# Designing a Minibinder Against a DUF6877 Domain-Containing Protein

The target is a DUF6877 domain-containing protein from Bacillales; the chain used here may be just one domain of it. The binder is a 91-residue minibinder built mostly from helices. All structures and binding outcomes below are computed, not measured, and could be wrong.

Target sequence: MTKQQVDQAISELISEYVFPFEALVDVHTRLLGCTGVHYAAQQLRYLQNLVNAGMAKKRGETIES

Starting binder sequence: GKEEALRELKEALKEWIRKSGPTIKANKEILKQMLEQASEEMVYRYLEKLLKSGVLPPEIAEAIRELLKERVYPGSAREIIKAFLKAIEEQ

A model of the two together, with the target as the first chain:
């Protein structure tokens, strides 16, 4: 994936799901210090893992926490 | 004063963002969601963590520290995030 593709994919996840605040802070901070696509792709996987684990709420849906 | 300090921060952020790599869309969405769900205390904790991380250019970190001093005004932390968002939007 290119950096632009990773940027778009992360943006889409954040627009579709509500993530825990600390996860947002961690990803935001990591992305600000990031210069390479590899590390950015790791952040995408991290967020996908949170969704798969039921730790993010899809917008417009109720998720039991 | 306060308004000038925020304007200076926004302009410094614009310069930094223009020089930075291409994660602008992701950070925009993250900051938006942070504003949606965060209490004032949570925003302060975020800014403290961001300052300690060392990712910010020194002049931006210093501007944020100045705005977080109590003499600026209550709610400064949220205004800093909004300045960040405005700087991204003005790209």

The site spans two target helices and the loop between them. Its greasy part includes I10, I14, F21, L24, V25, V27, L31 and L32. Around it lie polar or charged residues: K3, D7, Q8, D26, H28 and R59. Binder helix 2 covers much of this surface, with help from helices 1, 3 and 5.

Each variant below is built on the running best, which at first is the starting design. A variant replaces the running best only if it is predicted to bind better.

## 1. E29R and I30V

Both replacements sit on binder helix 2. Our calculations indicate that together they disfavor complex formation with the target.

In the running best, E29 touches target S11 and I14, and R29 still does. I30 lies against target I14, L24, V27 and H28; V30 loses V27. Nearby, unedited K25 loses its side-chain contacts with D7 and Q8. Valine is smaller than isoleucine, so it probably fills this greasy patch less well, though the variant can't separate the two edits. The running best stands.

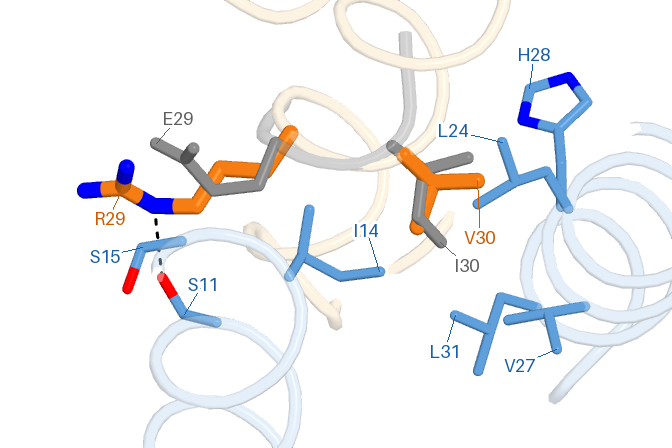
Close-up of E29R and I30V, with the old side chains in gray, the new ones in orange and target residues, including I14, L24, V27 and H28, in blue. Dashes in these pictures mark polar contacts in a single prediction; only those that persist from model to model count as bonds in the text.

## 2. E29Q, M34Q and Q37M

All three replacements are on helix 2. If they are made, binding to the target is predicted to be much poorer.

Q29 keeps the contacts of E29 with target S11 and I14. M34 sits against target F21 and L24, but Q34 keeps only F21. Q37 hydrogen-bonds through its side chain to the backbone of F19 and touches F21; M37 gives up both and meets V18 instead. Placing a polar glutamine where methionine met greasy residues is a likely cost, but the three edits are not separated. The running best is unchanged.

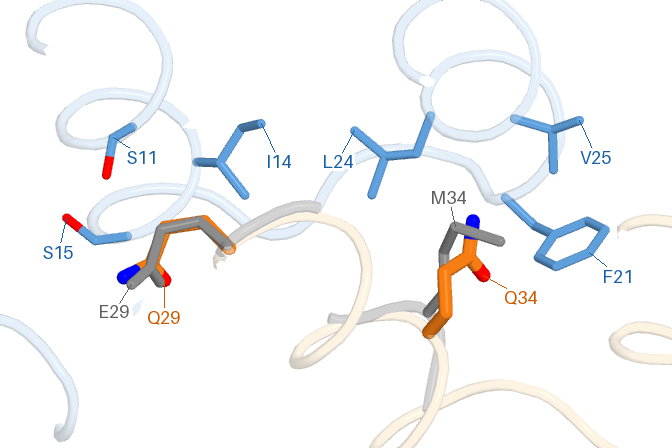
Close-up of E29Q and M34Q, with target residues S11, I14, F21 and L24.

## 3. Y46L and L50Q

These replacements are on helix 3. So, the Y46L, L50Q variant versus the running best: the variant is predicted to bind weaker.

Y46 touches target F21, V25 and H28, and hydrogen-bonds to H28. L46 keeps F21 and V25 but loses H28 altogether. L50 only grazes T29 and L32, while Q50 hydrogen-bonds to H28. Elsewhere, F84 on helix 5 loses H28 and L32, even as M34 gains V25 and H28. Leucine can't replace tyrosine's hydrogen bond, which may contribute. The running best remains the starting design.

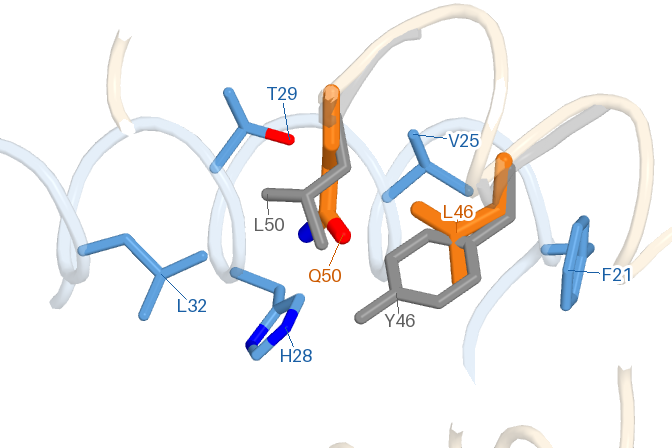
Close-up of Y46L and L50Q, with target residues F21, V25, H28, T29 and L32.

## 4. A26M, Q37A and V55A

A26 and Q37 are on helix 2; V55 is in a loop. Our calculations indicate that this set strongly disfavors complex formation with the target.

A26 touches target I10, and its backbone hydrogen-bonds to D7. M26 reaches D7, I10 and L31, but that backbone bond disappears, and neighboring K25 loses all its contacts with D7 and Q8. A37 has no steady target contact, and A55 keeps only a light touch on L32. The larger methionine may disturb the close fit near D7, but the smaller side chains at 37 and 55 could matter too. Nothing is carried forward.

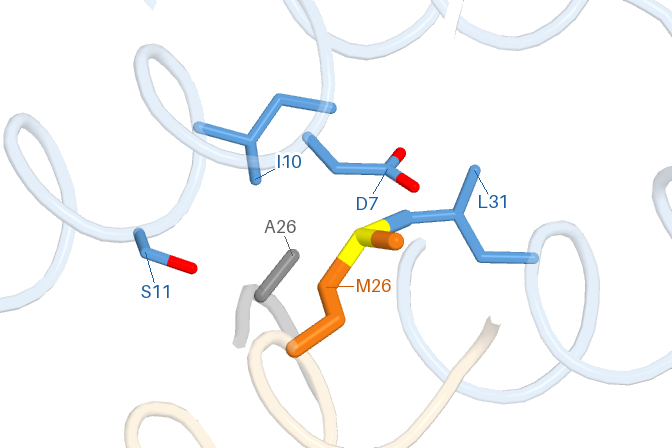
Close-up of A26M, with target residues D7, I10, S11 and L31.

## 5. Q33M and M42L

Q33 is on helix 2 and M42 on helix 3. If both replacements are made, binding to the target is predicted to be much poorer.

The side chain of Q33 hydrogen-bonds to the target backbone at I14, Y17 and F19, and also touches I14, V18 and L24. M33 keeps I14, gains R59 and loses the rest. L42 still meets F21, as M42 did. Methionine can't supply glutamine's hydrogen bonds, so Q33M is the more likely source of the loss. The running best stays put.

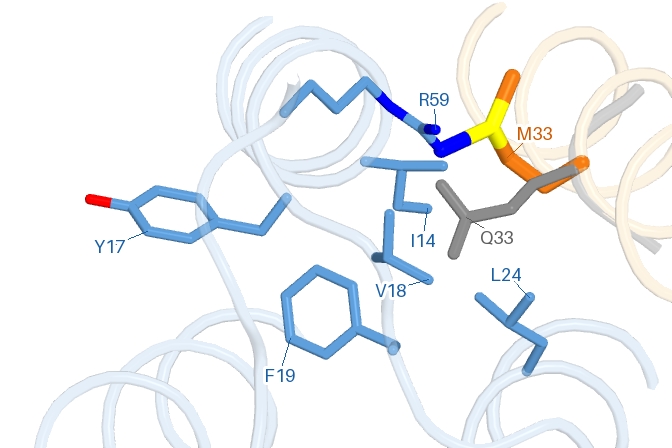
Close-up of Q33M, with target residues I14, Y17, V18, F19, L24 and R59.

## 6. W16M, Q33L and A38L

These replacements fall on helix 1, helix 2 and a loop. So, the W16M, Q33L, A38L variant versus the running best: the variant is predicted to bind far weaker.

W16 rests on target L32; M16 scarcely reaches it. L33 keeps I14 but none of Q33's hydrogen bonds. L38 still touches F21, as A38 did, while M34 loses both F21 and L24. Like methionine in the previous variant, leucine can't make glutamine's hydrogen bonds, a probable part of the cost. The starting design is still the running best.

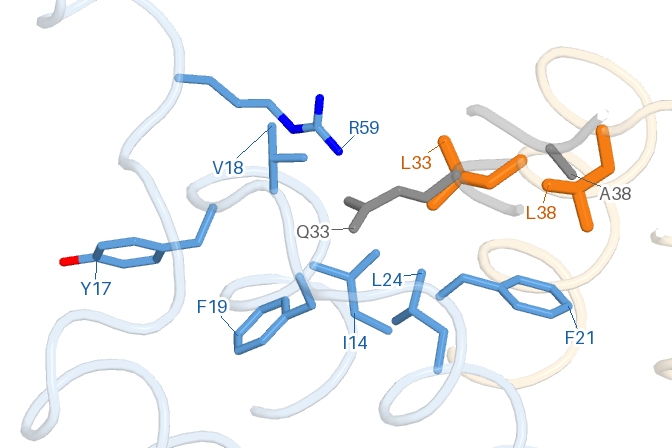
Close-up of Q33L and A38L, with target residues including I14, Y17, F19 and F21.

## 7. W16F and I88F

W16 is on helix 1 and I88 on helix 5. Our calculations indicate that this pair favors complex formation with the target.

F16 keeps the contact with target L32 that W16 had. I88 has no steady target contact, but F88 meets L32. In exchange, unedited F84 loses H28 and L32. Two aromatic side chains now meet L32, which plausibly helps, although the shares of the two edits are unknown. Both are carried forward, and this variant becomes the running best.

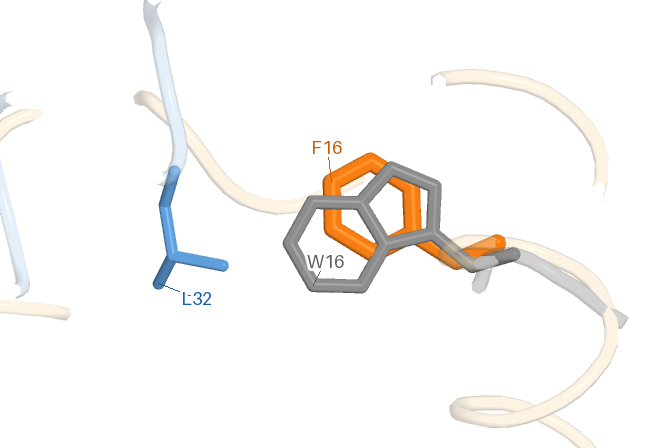
Close-up of W16F, with target residue L32.

## 8. S20H and T23S

S20 ends helix 1, and T23 is in the loop that follows. If both replacements are made, binding to the target is predicted to be comparable.

S20 has no steady target contact, and H20 only grazes T35. T23 touches target K3 and D7; S23 keeps D7 and trades K3 for L31. Serine is a small hydroxyl residue like threonine, which may be why the swap costs little. The running best is retained.

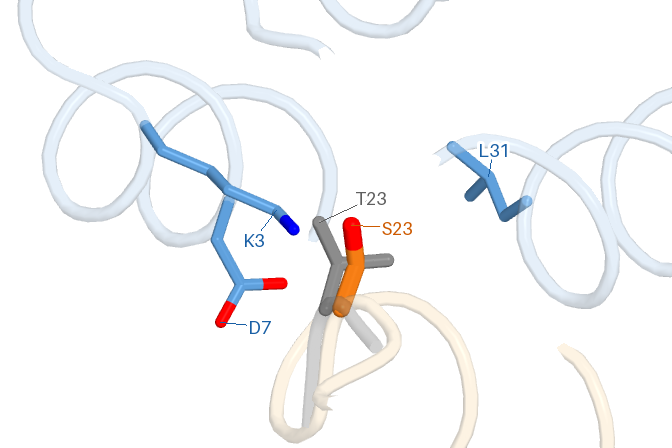
Close-up of T23S, with target residues K3, D7 and L31.

## 9. A26L, A38V and L50I

The replacements are on helix 2, in a loop and on helix 3. So, the A26L, A38V, L50I variant versus the running best: the variant is predicted to bind far weaker.

L26 touches target D7, I10 and L31, but the backbone hydrogen bond from position 26 to D7 is lost, and K25 again drops D7 and Q8. V38 still meets F21, and I50 makes only light contacts. R45 gains a salt bridge with E22. As with A26M, a bigger side chain at 26 coincides with losses around D7, suggesting that space there is tight. The running best holds.

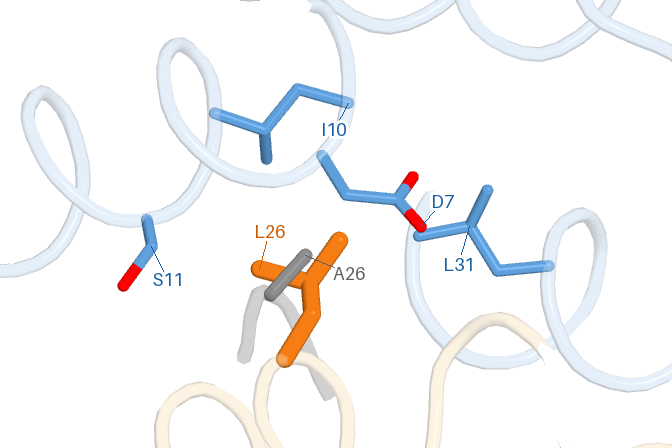
Close-up of A26L, with target residues D7, I10, S11 and L31.

## 10. F16Y, I24L and E29D

F16 is on helix 1; I24 and E29 are on helix 2. Our calculations indicate that this trio disfavors complex formation with the target.

Y16 keeps target L32 and adds a hydrogen bond to its backbone. L24 touches K3, D7 and L31, but the backbone hydrogen bond that I24 made to D7 is gone. D29 gains a hydrogen bond to S11 while keeping I14. K25 no longer packs against D7. Weaker anchoring at D7 may outweigh the new contacts, but no single edit can be blamed. The running best is unchanged.

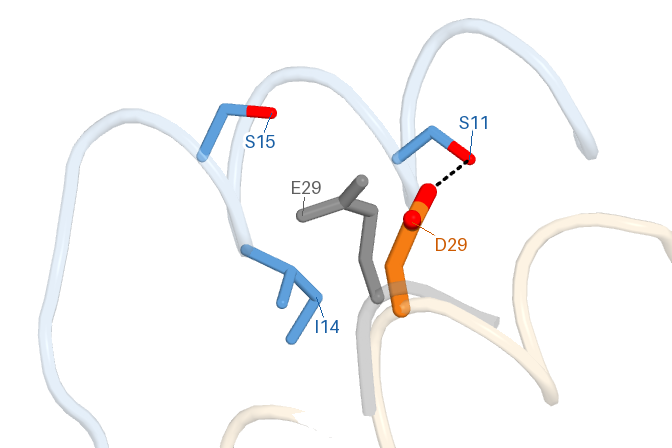
Close-up of E29D, with target residues S11, I14 and S15.

## 11. T23S and I24V

These neighbors span the loop and the start of helix 2. If both replacements are made, binding to the target is predicted to be comparable.

S23 makes only light contact with target K3, D7 and L31. V24 keeps the backbone hydrogen bond to D7 that I24 made. Valine is greasy like isoleucine and only slightly smaller, so the mild effect is unsurprising. The running best stays as it was.

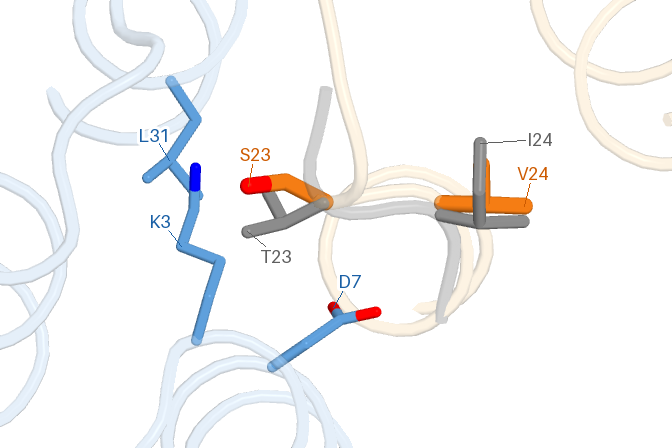
Close-up of T23S and I24V, with target residues K3, D7 and L31.

## 12. T23F, I30Y and M34N

T23 is in the loop; I30 and M34 are on helix 2. So, the T23F, I30Y, M34N variant versus the running best: the variant is predicted to bind far weaker.

In the running best, I30 covers target I14, L24, V27 and H28, while M34 covers F21 and L24. For this variant the model can't settle on a reliable placement, so there are no new contacts to interpret. Polar asparagine is a poor match for the greasy surface under M34, one possible cause among three. None of the edits is kept.

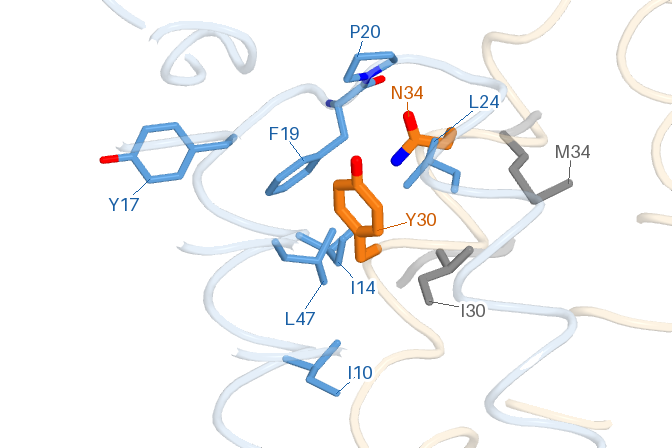
Close-up of I30Y and M34N, with the variant laid onto the earlier design's pose and target residues including I14 and L24.

## 13. I24L and I30R

Both replacements are on helix 2. Our calculations indicate that they strongly disfavor complex formation with the target.

I24 supplies a backbone hydrogen bond to target D7, and I30 sits among I14, L24, V27 and H28. Here too the modelled placement is unreliable, so the new contacts can't be read. Arginine brings a positive charge to a mostly greasy patch, a likely reason for the loss, though I24L may add to it. The running best remains.

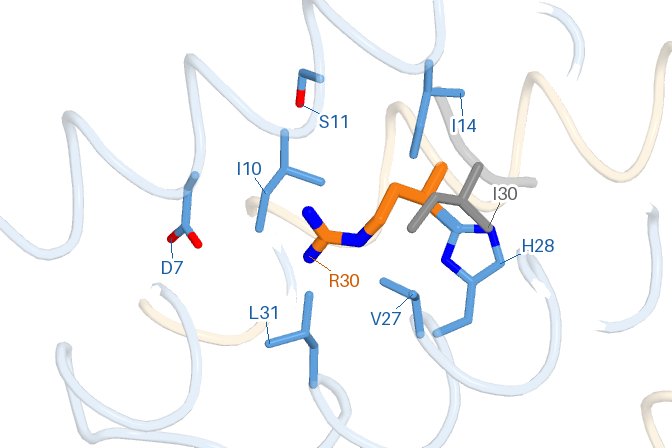
Close-up of I30R, with target residues including I14, V27, H28 and L31.

## 14. G21A and E29Q

G21 is in the loop before helix 2, and E29 is on that helix. If both replacements are made, binding to the target is predicted to be comparable.

A21 keeps G21's backbone hydrogen bond to target K3. Q29 keeps E29's contacts with S11 and I14. R45 gains a salt bridge with E22, with no clear overall benefit. Glutamine is close to glutamate in size, so losing the charge seems to matter little here. The running best is not replaced.

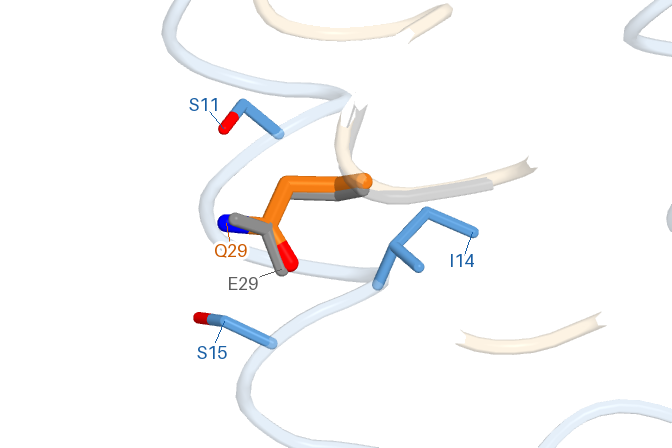
Close-up of E29Q, with target residues S11, I14 and S15.

## 15. T23S and Y46G

T23 is in the loop and Y46 on helix 3. So, the T23S, Y46G variant versus the running best: the variant is predicted to bind tighter.

S23 keeps target D7 but loses K3. Y46 touches F21, V25 and H28 and hydrogen-bonds to H28; G46, with no side chain, only grazes F21 and V25. M34 gains V25 and H28, perhaps using space the tyrosine left. That is not a full explanation, since M34 made the same gains in the weaker Y46L variant. T23S was near neutral in two earlier pairings, which points toward Y46G without proving it. Both edits join the running best.

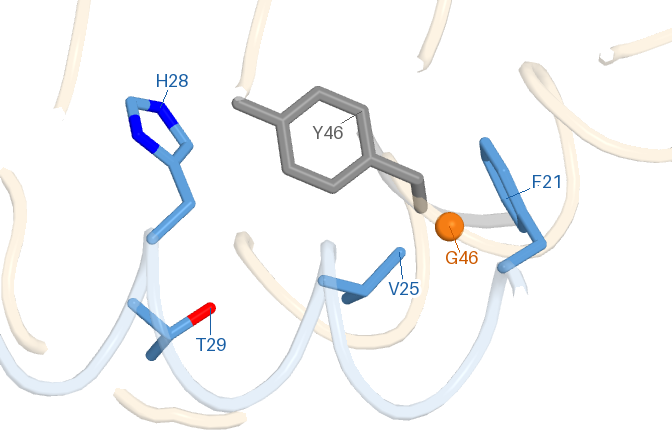
Close-up of Y46G, with target residues F21, V25, H28 and T29.

## 16. E15K, Q37I and V43I

These replacements are on helices 1, 2 and 3. Our calculations indicate that the trio favors complex formation with the target.

Neither E15 nor K15 has a steady target contact. I37 gives up Q37's hydrogen bond to the backbone of F19, but keeps F21 and adds V18. V43 only grazes F21, whereas I43 meets it firmly. More greasy surface against F21 and V18 plausibly helps, but the edits are not separated. All three are carried forward.

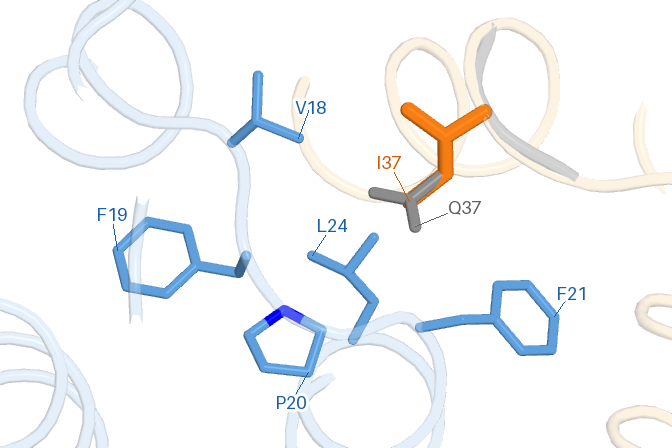
Close-up of Q37I, with target residues V18, F19, F21 and L24.

## The overall best

The last variant is the overall best, and it is predicted to bind far better than the starting design. It combines E15K, W16F, T23S, Q37I, V43I, Y46G and I88F.

Final binder sequence: GKEEALRELKEALKKFIRKSGPSIKANKEILKQMLEIASEEMIYRGLEKLLKSGVLPPEIAEAIRELLKERVYPGSAREIIKAFLKAFEEQ

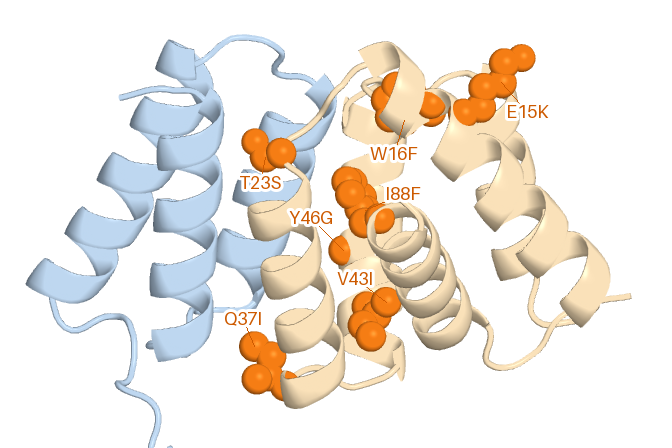
The whole final complex, with the target in pale blue, the binder in pale orange and the side chains that differ from the start as orange spheres.

## What this target wants from a binder

The predictions favor a well-fitted helix 2. Near target D7, they favor keeping alanine at 26: methionine and leucine both appear in much weaker variants. Isoleucine or valine at 24 looks acceptable, while leucine appears only in losing combinations. At 23, serine serves about as well as threonine.

In the greasy center, isoleucine suits position 30; valine, tyrosine and arginine all accompany losses. Methionine suits 34 better than glutamine or asparagine, as far as mixed variants can show. Glutamine at 33 is the polar exception, because its side chain bonds to the target backbone; avoid methionine or leucine there.

Around F21, isoleucine at 37 and 43 is favored as a pair. At L32, phenylalanine at 16 and 88 is likewise favored together. Glycine at 46 is favored, though the contacts don't fully say why. Position 29 tolerates glutamine.

The final model also keeps two salt bridges, binder E36 with target R59 and binder K49 with target D26. Neither was tested, so keeping them is a cautious choice rather than a demonstrated need.